User: The target is the YkgJ family cysteine cluster protein from Desulfobacca acetoxidans.

Target sequence: MPPWLEIDEELAAKVKNLVAEALHSTPAPSPAVALEVTRQILQLADRIIEEFETVHALPHPIVCQAGCSFCCHNQVQLTPPEAFLLGYMLQSYASPEKQQAVTEMVIREAGRKRGQTPARLAAGRKANPCPLLLGDRCGLYPWRPLMCRAMHSFDAAHCRSSLERGDLAADACYLHRHVFAVSLSKGLQEGFRVLGCRPATLEMSQALEVVLTEPDALSRWLRGKEVFRPQGE

Starting binder: MKFLDLDSDSSEFKEIIKSLSKFMKSFSFIIKLQNEYPKEFYKLIKRFEKKNIKTFGDFIVELIELAKKNPKFKKLF

Here is the predicted structure of the unmutated complex.
Amino acid sequence: MPPWLEIDEELAAKVKNLVAEALHSTPAPSPAVALEVTRQILQLADRIIEEFETVHALPHPIVCQAGCSFCCHNQVQLTPPEAFLLGYMLQSYASPEKQQAVTEMVIREAGRKRGQTPARLAAGRKANPCPLLLGDRCGLYPWRPLMCRAMHSFDAAHCRSSLERGDLAADACYLHRHVFAVSLSKGLQEGFRVLGCRPATLEMSQALEVVLTEPDALSRWLRGKEVFRPQGE
Amino acid sequence: MKFLDLDSDSSEFKEIIKSLSKFMKSFSFIIKLQNEYPKEFYKLIKRFEKKNIKTFGDFIVELIELAKKNPKFKKLF
Repeated sequence: MPPWLEIDEELAAKVKNLVAEALHSTPAPSPAVALEVTRQILQLADRIIEEFETVHALPHPIVCQAGCSFCCHNQVQLTPPEAFLLGYMLQSYASPEKQQAVTEMVIREAGRKRGQTPARLAAGRKANPCPLLLGDRCGLYPWRPLMCRAMHSFDAAHCRSSLERGDLAADACYLHRHVFAVSLSKGLQEGFRVLGCRPATLEMSQALEVVLTEPDALSRWLRGKEVFRPQGE
Repeated sequence: MKFLDLDSDSSEFKEIIKSLSKFMKSFSFIIKLQNEYPKEFYKLIKRFEKKNIKTFGDFIVELIELAKKNPKFKKLF
């Protein structure tokens, strides 16, 4: 899906206003409020997708289910609040041993991906699953980024073949999940921007490296500081 | 604290869904086009990649107008 085709500006604007209002109704943006607003936007994504799919019969059922992990080899982009939520939930729910193992994998993946082209990253997908994948299941599935909610298929064989070939093809999917997820991502980020938080589109492993290795990163970001390095560094 | 009321009966959720109602109707047409004419659908997507279309709404309008002009798609209308 081309990124420019996936934004619904009316949806994004409504989400921006909801997020800005939720953050503005507190005396100052706190880490707890920022994470909870983000978590609720992720819930909104699920609810919008559910409502659409209840109203509109899909000609081919979406076949994604627990234990299917082909798209957990895809490159994931996300926003700062999504990255902070993932880091927080990892630290809250994983044992210290699992946290350390995931952090080591995140650092390795961030280094491997730095400076790579999309085609080269796609070619290496098979050998390089998401650091959060535990066996064949996402270890933080309820808090997965909006892009991971957009990823879906009505043809698991296509997903398997694409992973084996190492290409970028994703023809067995519907448009609506991508439109909703990207629109909410924009609205979420712009709502935080109203409060002075710096917007960014981040590669997941590089963002998580910052979140997991710099303990005050969320507080600094909420104060308007530059926390994430520009893409490609 | 609850910042979003996501119940189906909540005014906040209803307002979000209502703001999408125009494009929700277009999604039904788009799904039919994708299912019935997948090669043509993906050709149209690729054609719009080369245009600087800035909003999903503008993309949907152009897609529907182009599809309406193609006799193959008349049963979708």

Model: All structures and effects described here come from computation, not from experiment.

User: With the starting binder as the reference, what do F to Y at position 13 and I to W at 30 do?

Model: The modelled interaction gets weaker. In the binder's first helix, F13 rests against target L44, R47 and E51, while I30 grazes L175. The variant cannot be placed reliably, so neither substitution can be singled out.

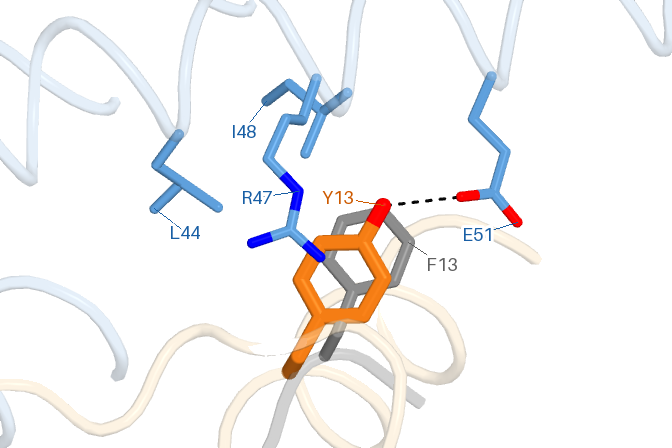
F to Y at 13, with the old side chain gray, the new one orange, and target L44, R47, I48 and E51 blue. The close-ups each come from a single predicted structure, whose polar contacts are dashed; the description keeps to bonds found in a majority of the models.

User: What about L to G at 6, F to E at 48 and F to Y at 56?

Model: This variant is less likely to bind, by the model. Binder L6 contacts target Q43, L44 and R47, F48 meets W4, and F56 meets I7 and V179. The new arrangement is uncertain, but glycine and glutamate plausibly sacrifice hydrophobic packing.

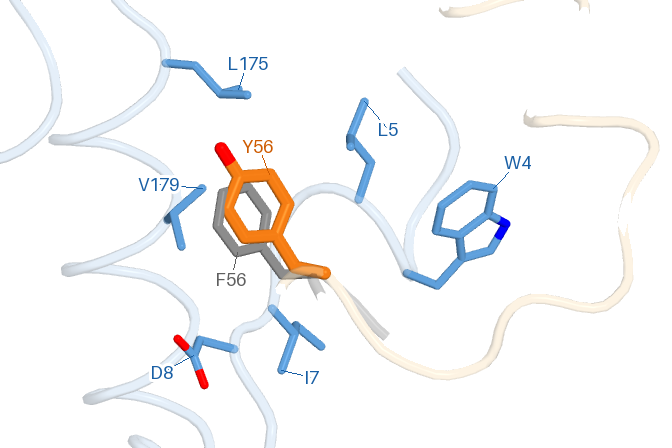
F to Y at 56, near target I7 and V179.

User: And F to N at 13, I to Y at 31 and F to M at 48?

Model: These are computed to be strongly unfavorable. They replace both aromatic rings along with I31, which lies against target P59 and Y174. No dependable structure emerges to show which matters most.

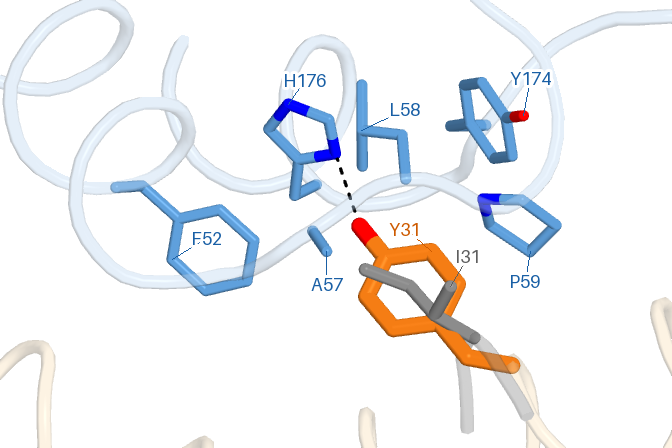
I to Y at 31, near target P59 and Y174.

User: What does S to I at 19 do?

Model: The modelled interaction gets stronger, and this becomes the reference. Serine hardly reaches target E10 and K14, whereas isoleucine settles against both and L11, probably because its larger nonpolar surface suits leucine and the carbon stems of the charged residues. Binder K22 also gains a salt bridge to E10, though I16 loses some packing.

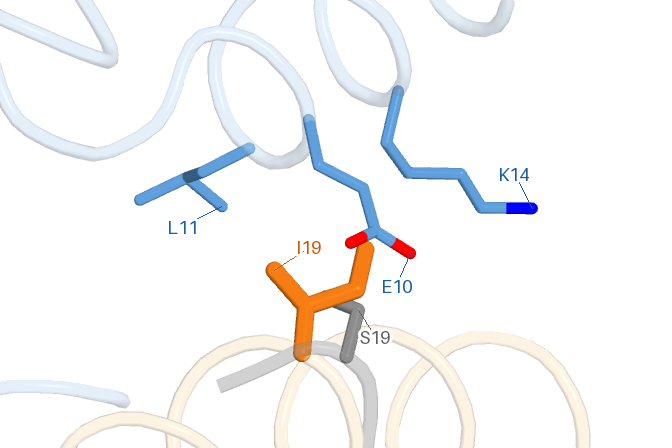
S to I at 19, with target E10, L11 and K14.

User: How about E to Q at 15, K to M at 54 and F to W at 56?

Model: This is expected to be a weaker binder. E15's salt bridge to target K14 becomes a hydrogen bond, and positions 54 and 56 lose their backbone hydrogen bonds to target E6. W56 sits against A170 and H178 instead of I7 and V179.

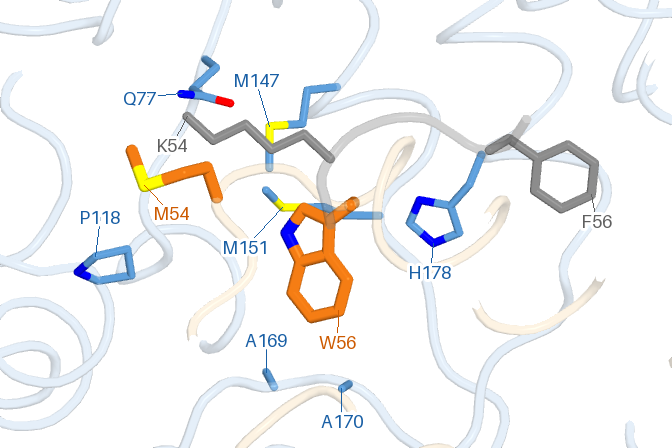
F to W at 56 and K to M at 54, with the old binder laid onto the new pose near target A170 and H178.

User: What happens with L to H at 20?

Model: Binding becomes much less likely, by the model. L20 nestles against target I48 and F180. Histidine's placement is unresolved, but a polar ring probably suits this oily patch poorly.

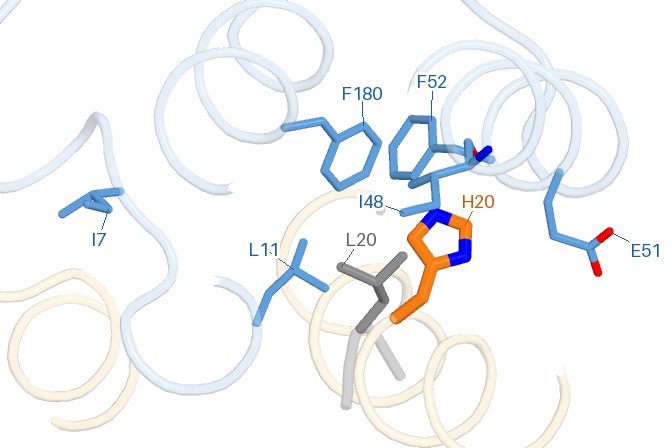
L to H at 20, near target I48 and F180.

User: And S to L at 28?

Model: The modelled interaction is essentially unchanged, so the reference stays. Leucine makes fuller contact with target H56 than serine does, without evident benefit.

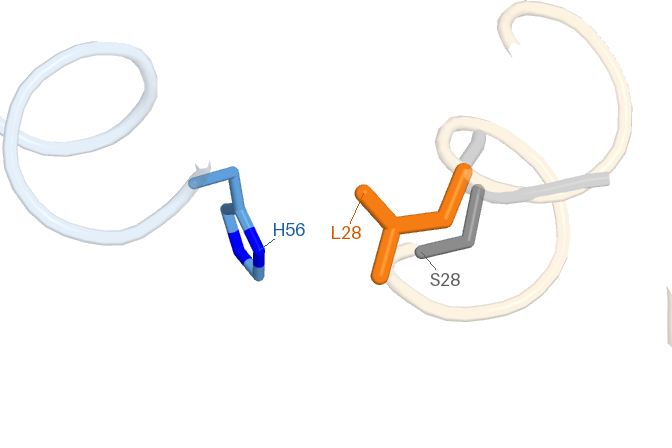
S to L at 28, beside target H56.

User: What about Q to L at 34?

Model: It is computed to be highly unfavorable. Q34 hydrogen-bonds to the backbone of target C173 and leans on Y174. Leucine's side chain cannot make that bond, which may explain why the variant finds no clear placement.

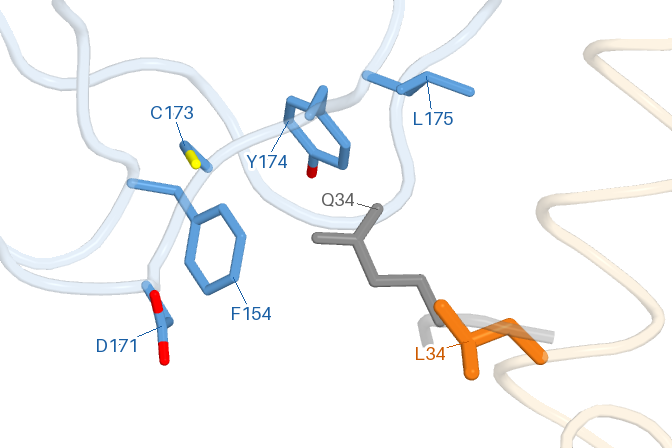
Q to L at 34, near target C173 and Y174.

User: What follows from E to F at 15, M to I at 24 and I to F at 30?

Model: A much weaker binder is expected. In the reference, E15 pairs with target K14, M24 touches F52 and H56, and I30 touches L175. Phenylalanine cannot keep the salt bridge, but the new geometry is too uncertain to assign blame.

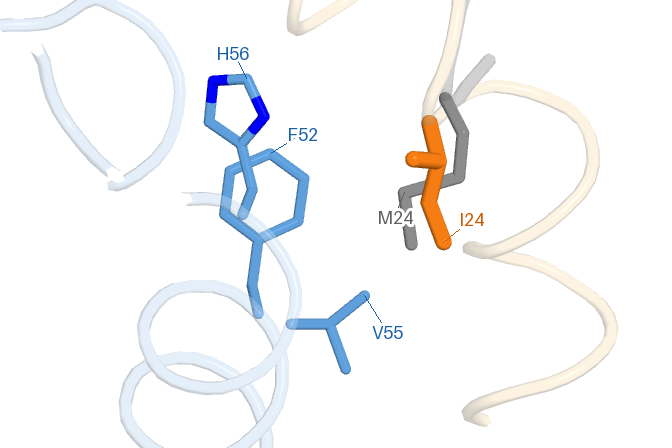
M to I at 24, near target F52 and H56.

User: And L to F at 20, M to I at 24 and F to I at 48?

Model: The modelled interaction gets far weaker. F20 keeps target I48 and F180 and adds L11, but binder I24 loses F52 and binder I48 loses W4. Losing those aromatic partners may outweigh the gain, though the substitutions are not separated.

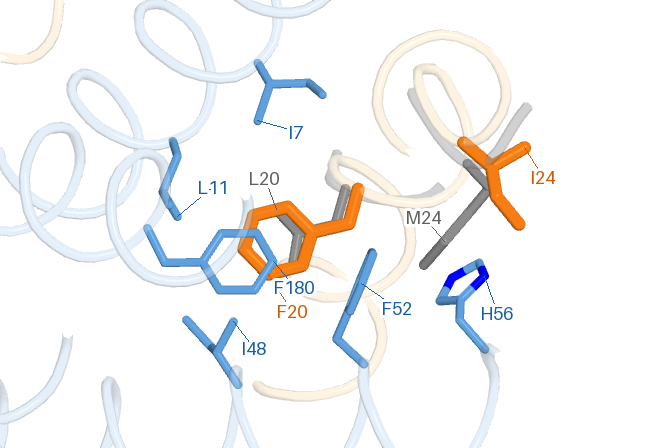
L to F at 20 and M to I at 24, with target I48, F52, H56 and F180.

User: What does I to D at 16 do?

Model: By the model, the variant is far less likely to bind. I16 contacts target L44, and aspartate gives no trustworthy arrangement. Burying a charge against that nonpolar surface is probably costly.

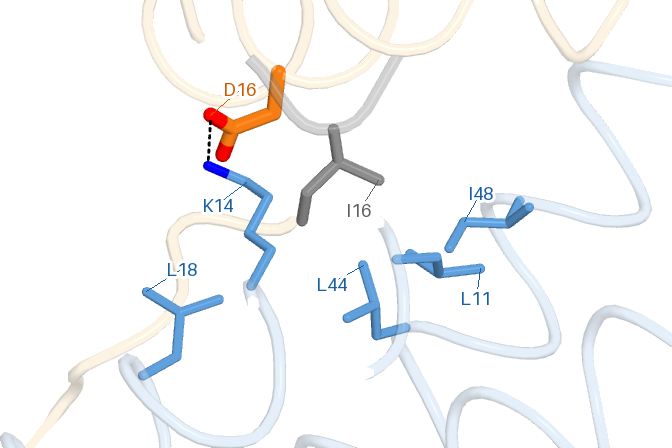
I to D at 16, near target L18 and L44.

User: How about I to W at 16 and F to L at 27?

Model: The pair is computed to be favorable and is carried into the reference. W16 keeps target L44 and extends to L11, K14 and L18, suggesting room for a broad ring. L27 retains target F52, H176, V179 and F180 and adds L175. Either could contribute, and the gain comes despite losing binder E15's salt bridge.

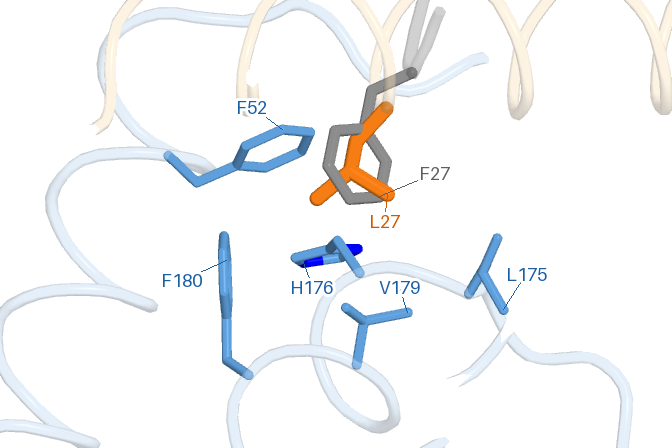
F to L at 27, with target F52, L175, H176, V179 and F180.

User: What about F to Y at 13, S to A at 28 and F to L at 56?

Model: This is expected to be a much stronger binder, and it becomes the reference. Y13 stays against target R47 and adds hydrogen bonds to its backbone and to E51, plausibly through the new hydroxyl. A28 touches target F52 as well as H56, and L56 meets I7 and V179 where F56 meets L5. Credit cannot be divided, but Y13's presence here hints that W30, or the different background, explains the first variant's result.

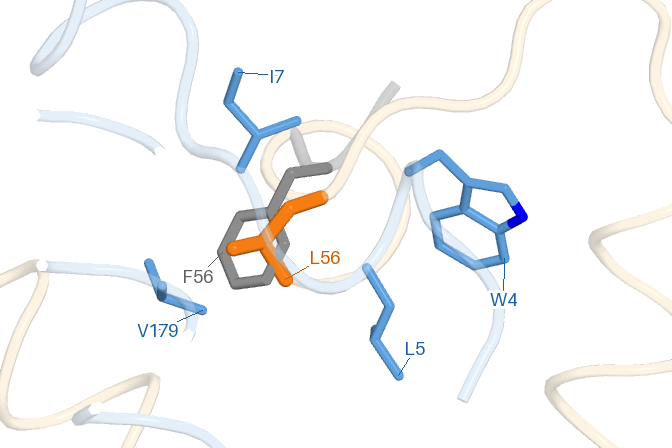
F to L at 56, with target L5, I7 and V179.

User: And A to S at 28 with E to L at 49?

Model: The modelled interaction weakens sharply. S28 hydrogen-bonds to target H56 but loses F52, while L49 gives up W4 and only brushes A169. The binder shifts, and its F41 and I45 lose target M1 and P2.

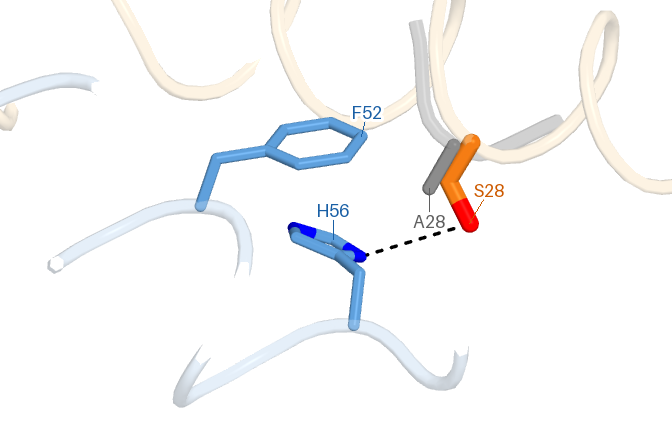
A to S at 28, with target F52 and H56.

User: What does E to R at 49 do?

Model: It is computed to be unfavorable. Glutamate lies against target W4, whereas arginine finds no lasting partner. That loss may be responsible, although contacts also rearrange around binder F3, L4 and M24.

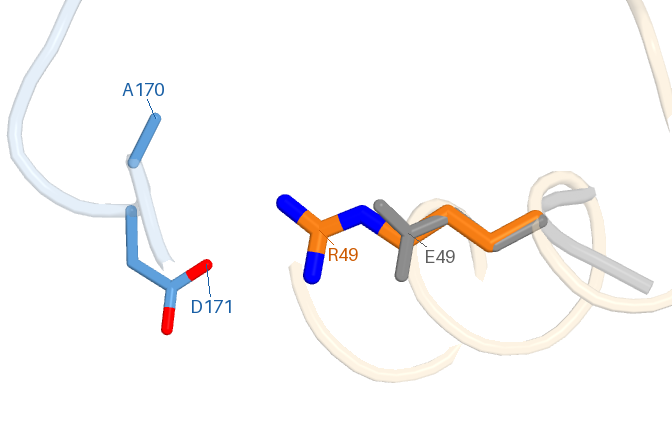
E to R at 49, with the old binder laid onto the new pose near target A170 and D171.

User: And I to V at 45?

Model: Binding is about as likely as before, by the model, and the reference stands. Both side chains touch target P2, so isoleucine's extra carbon seems dispensable.

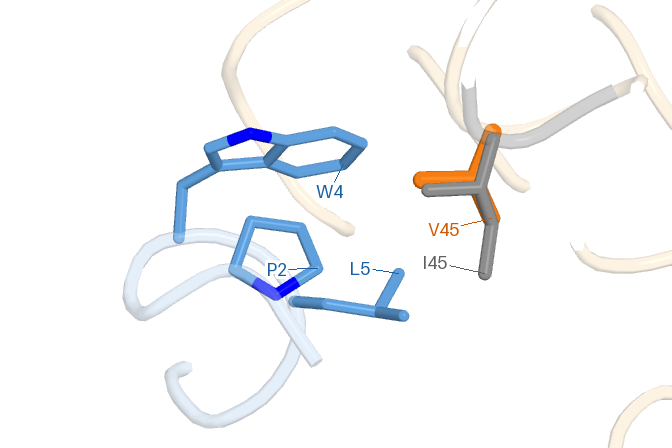
I to V at 45, with target P2, W4 and L5.

User: Which design is best overall, and what does this target want?

Model: The best carries Y13, W16, I19, L27, A28 and L56, and is predicted to bind far more strongly than the start.

Its sequence: MKFLDLDSDSSEYKEWIKILSKFMKSLAFIIKLQNEYPKEFYKLIKRFEKKNIKTLGDFIVELIELAKKNPKFKKLF

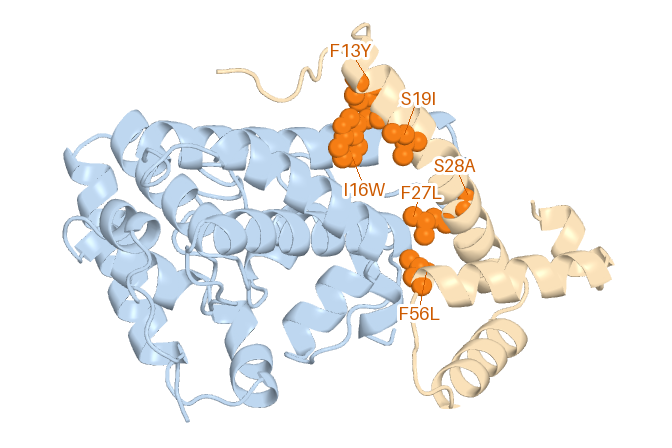
The final complex, with the target pale blue, the binder pale orange and side chains that differ from the start as orange spheres.

The predictions favor a hydrophobic face on the binder's first helix: W16 and I19 by target K14, L20 on I48, and M24, L27, A28 and I31 around F52. Single substitutions support nonpolar side chains at 16, 19 and 20, whereas Y13, W16, L27, A28 and L56 are favored only in combinations.

They also favor hydrogen-bonding side chains at 13 and 34, although Q34's bond to target C173 is not evident in the final complex. Elsewhere, the binder's opening loop hydrogen-bonds through its backbone to target Q40 and R47, its F48 and E49 meet target W4, and its L56 meets I7 and V179.

By the model, the substitutions to avoid are aspartate at 16, histidine at 20, leucine at 34 and arginine at 49. Extra contact alone, as with leucine at 28, does not ensure a predicted gain.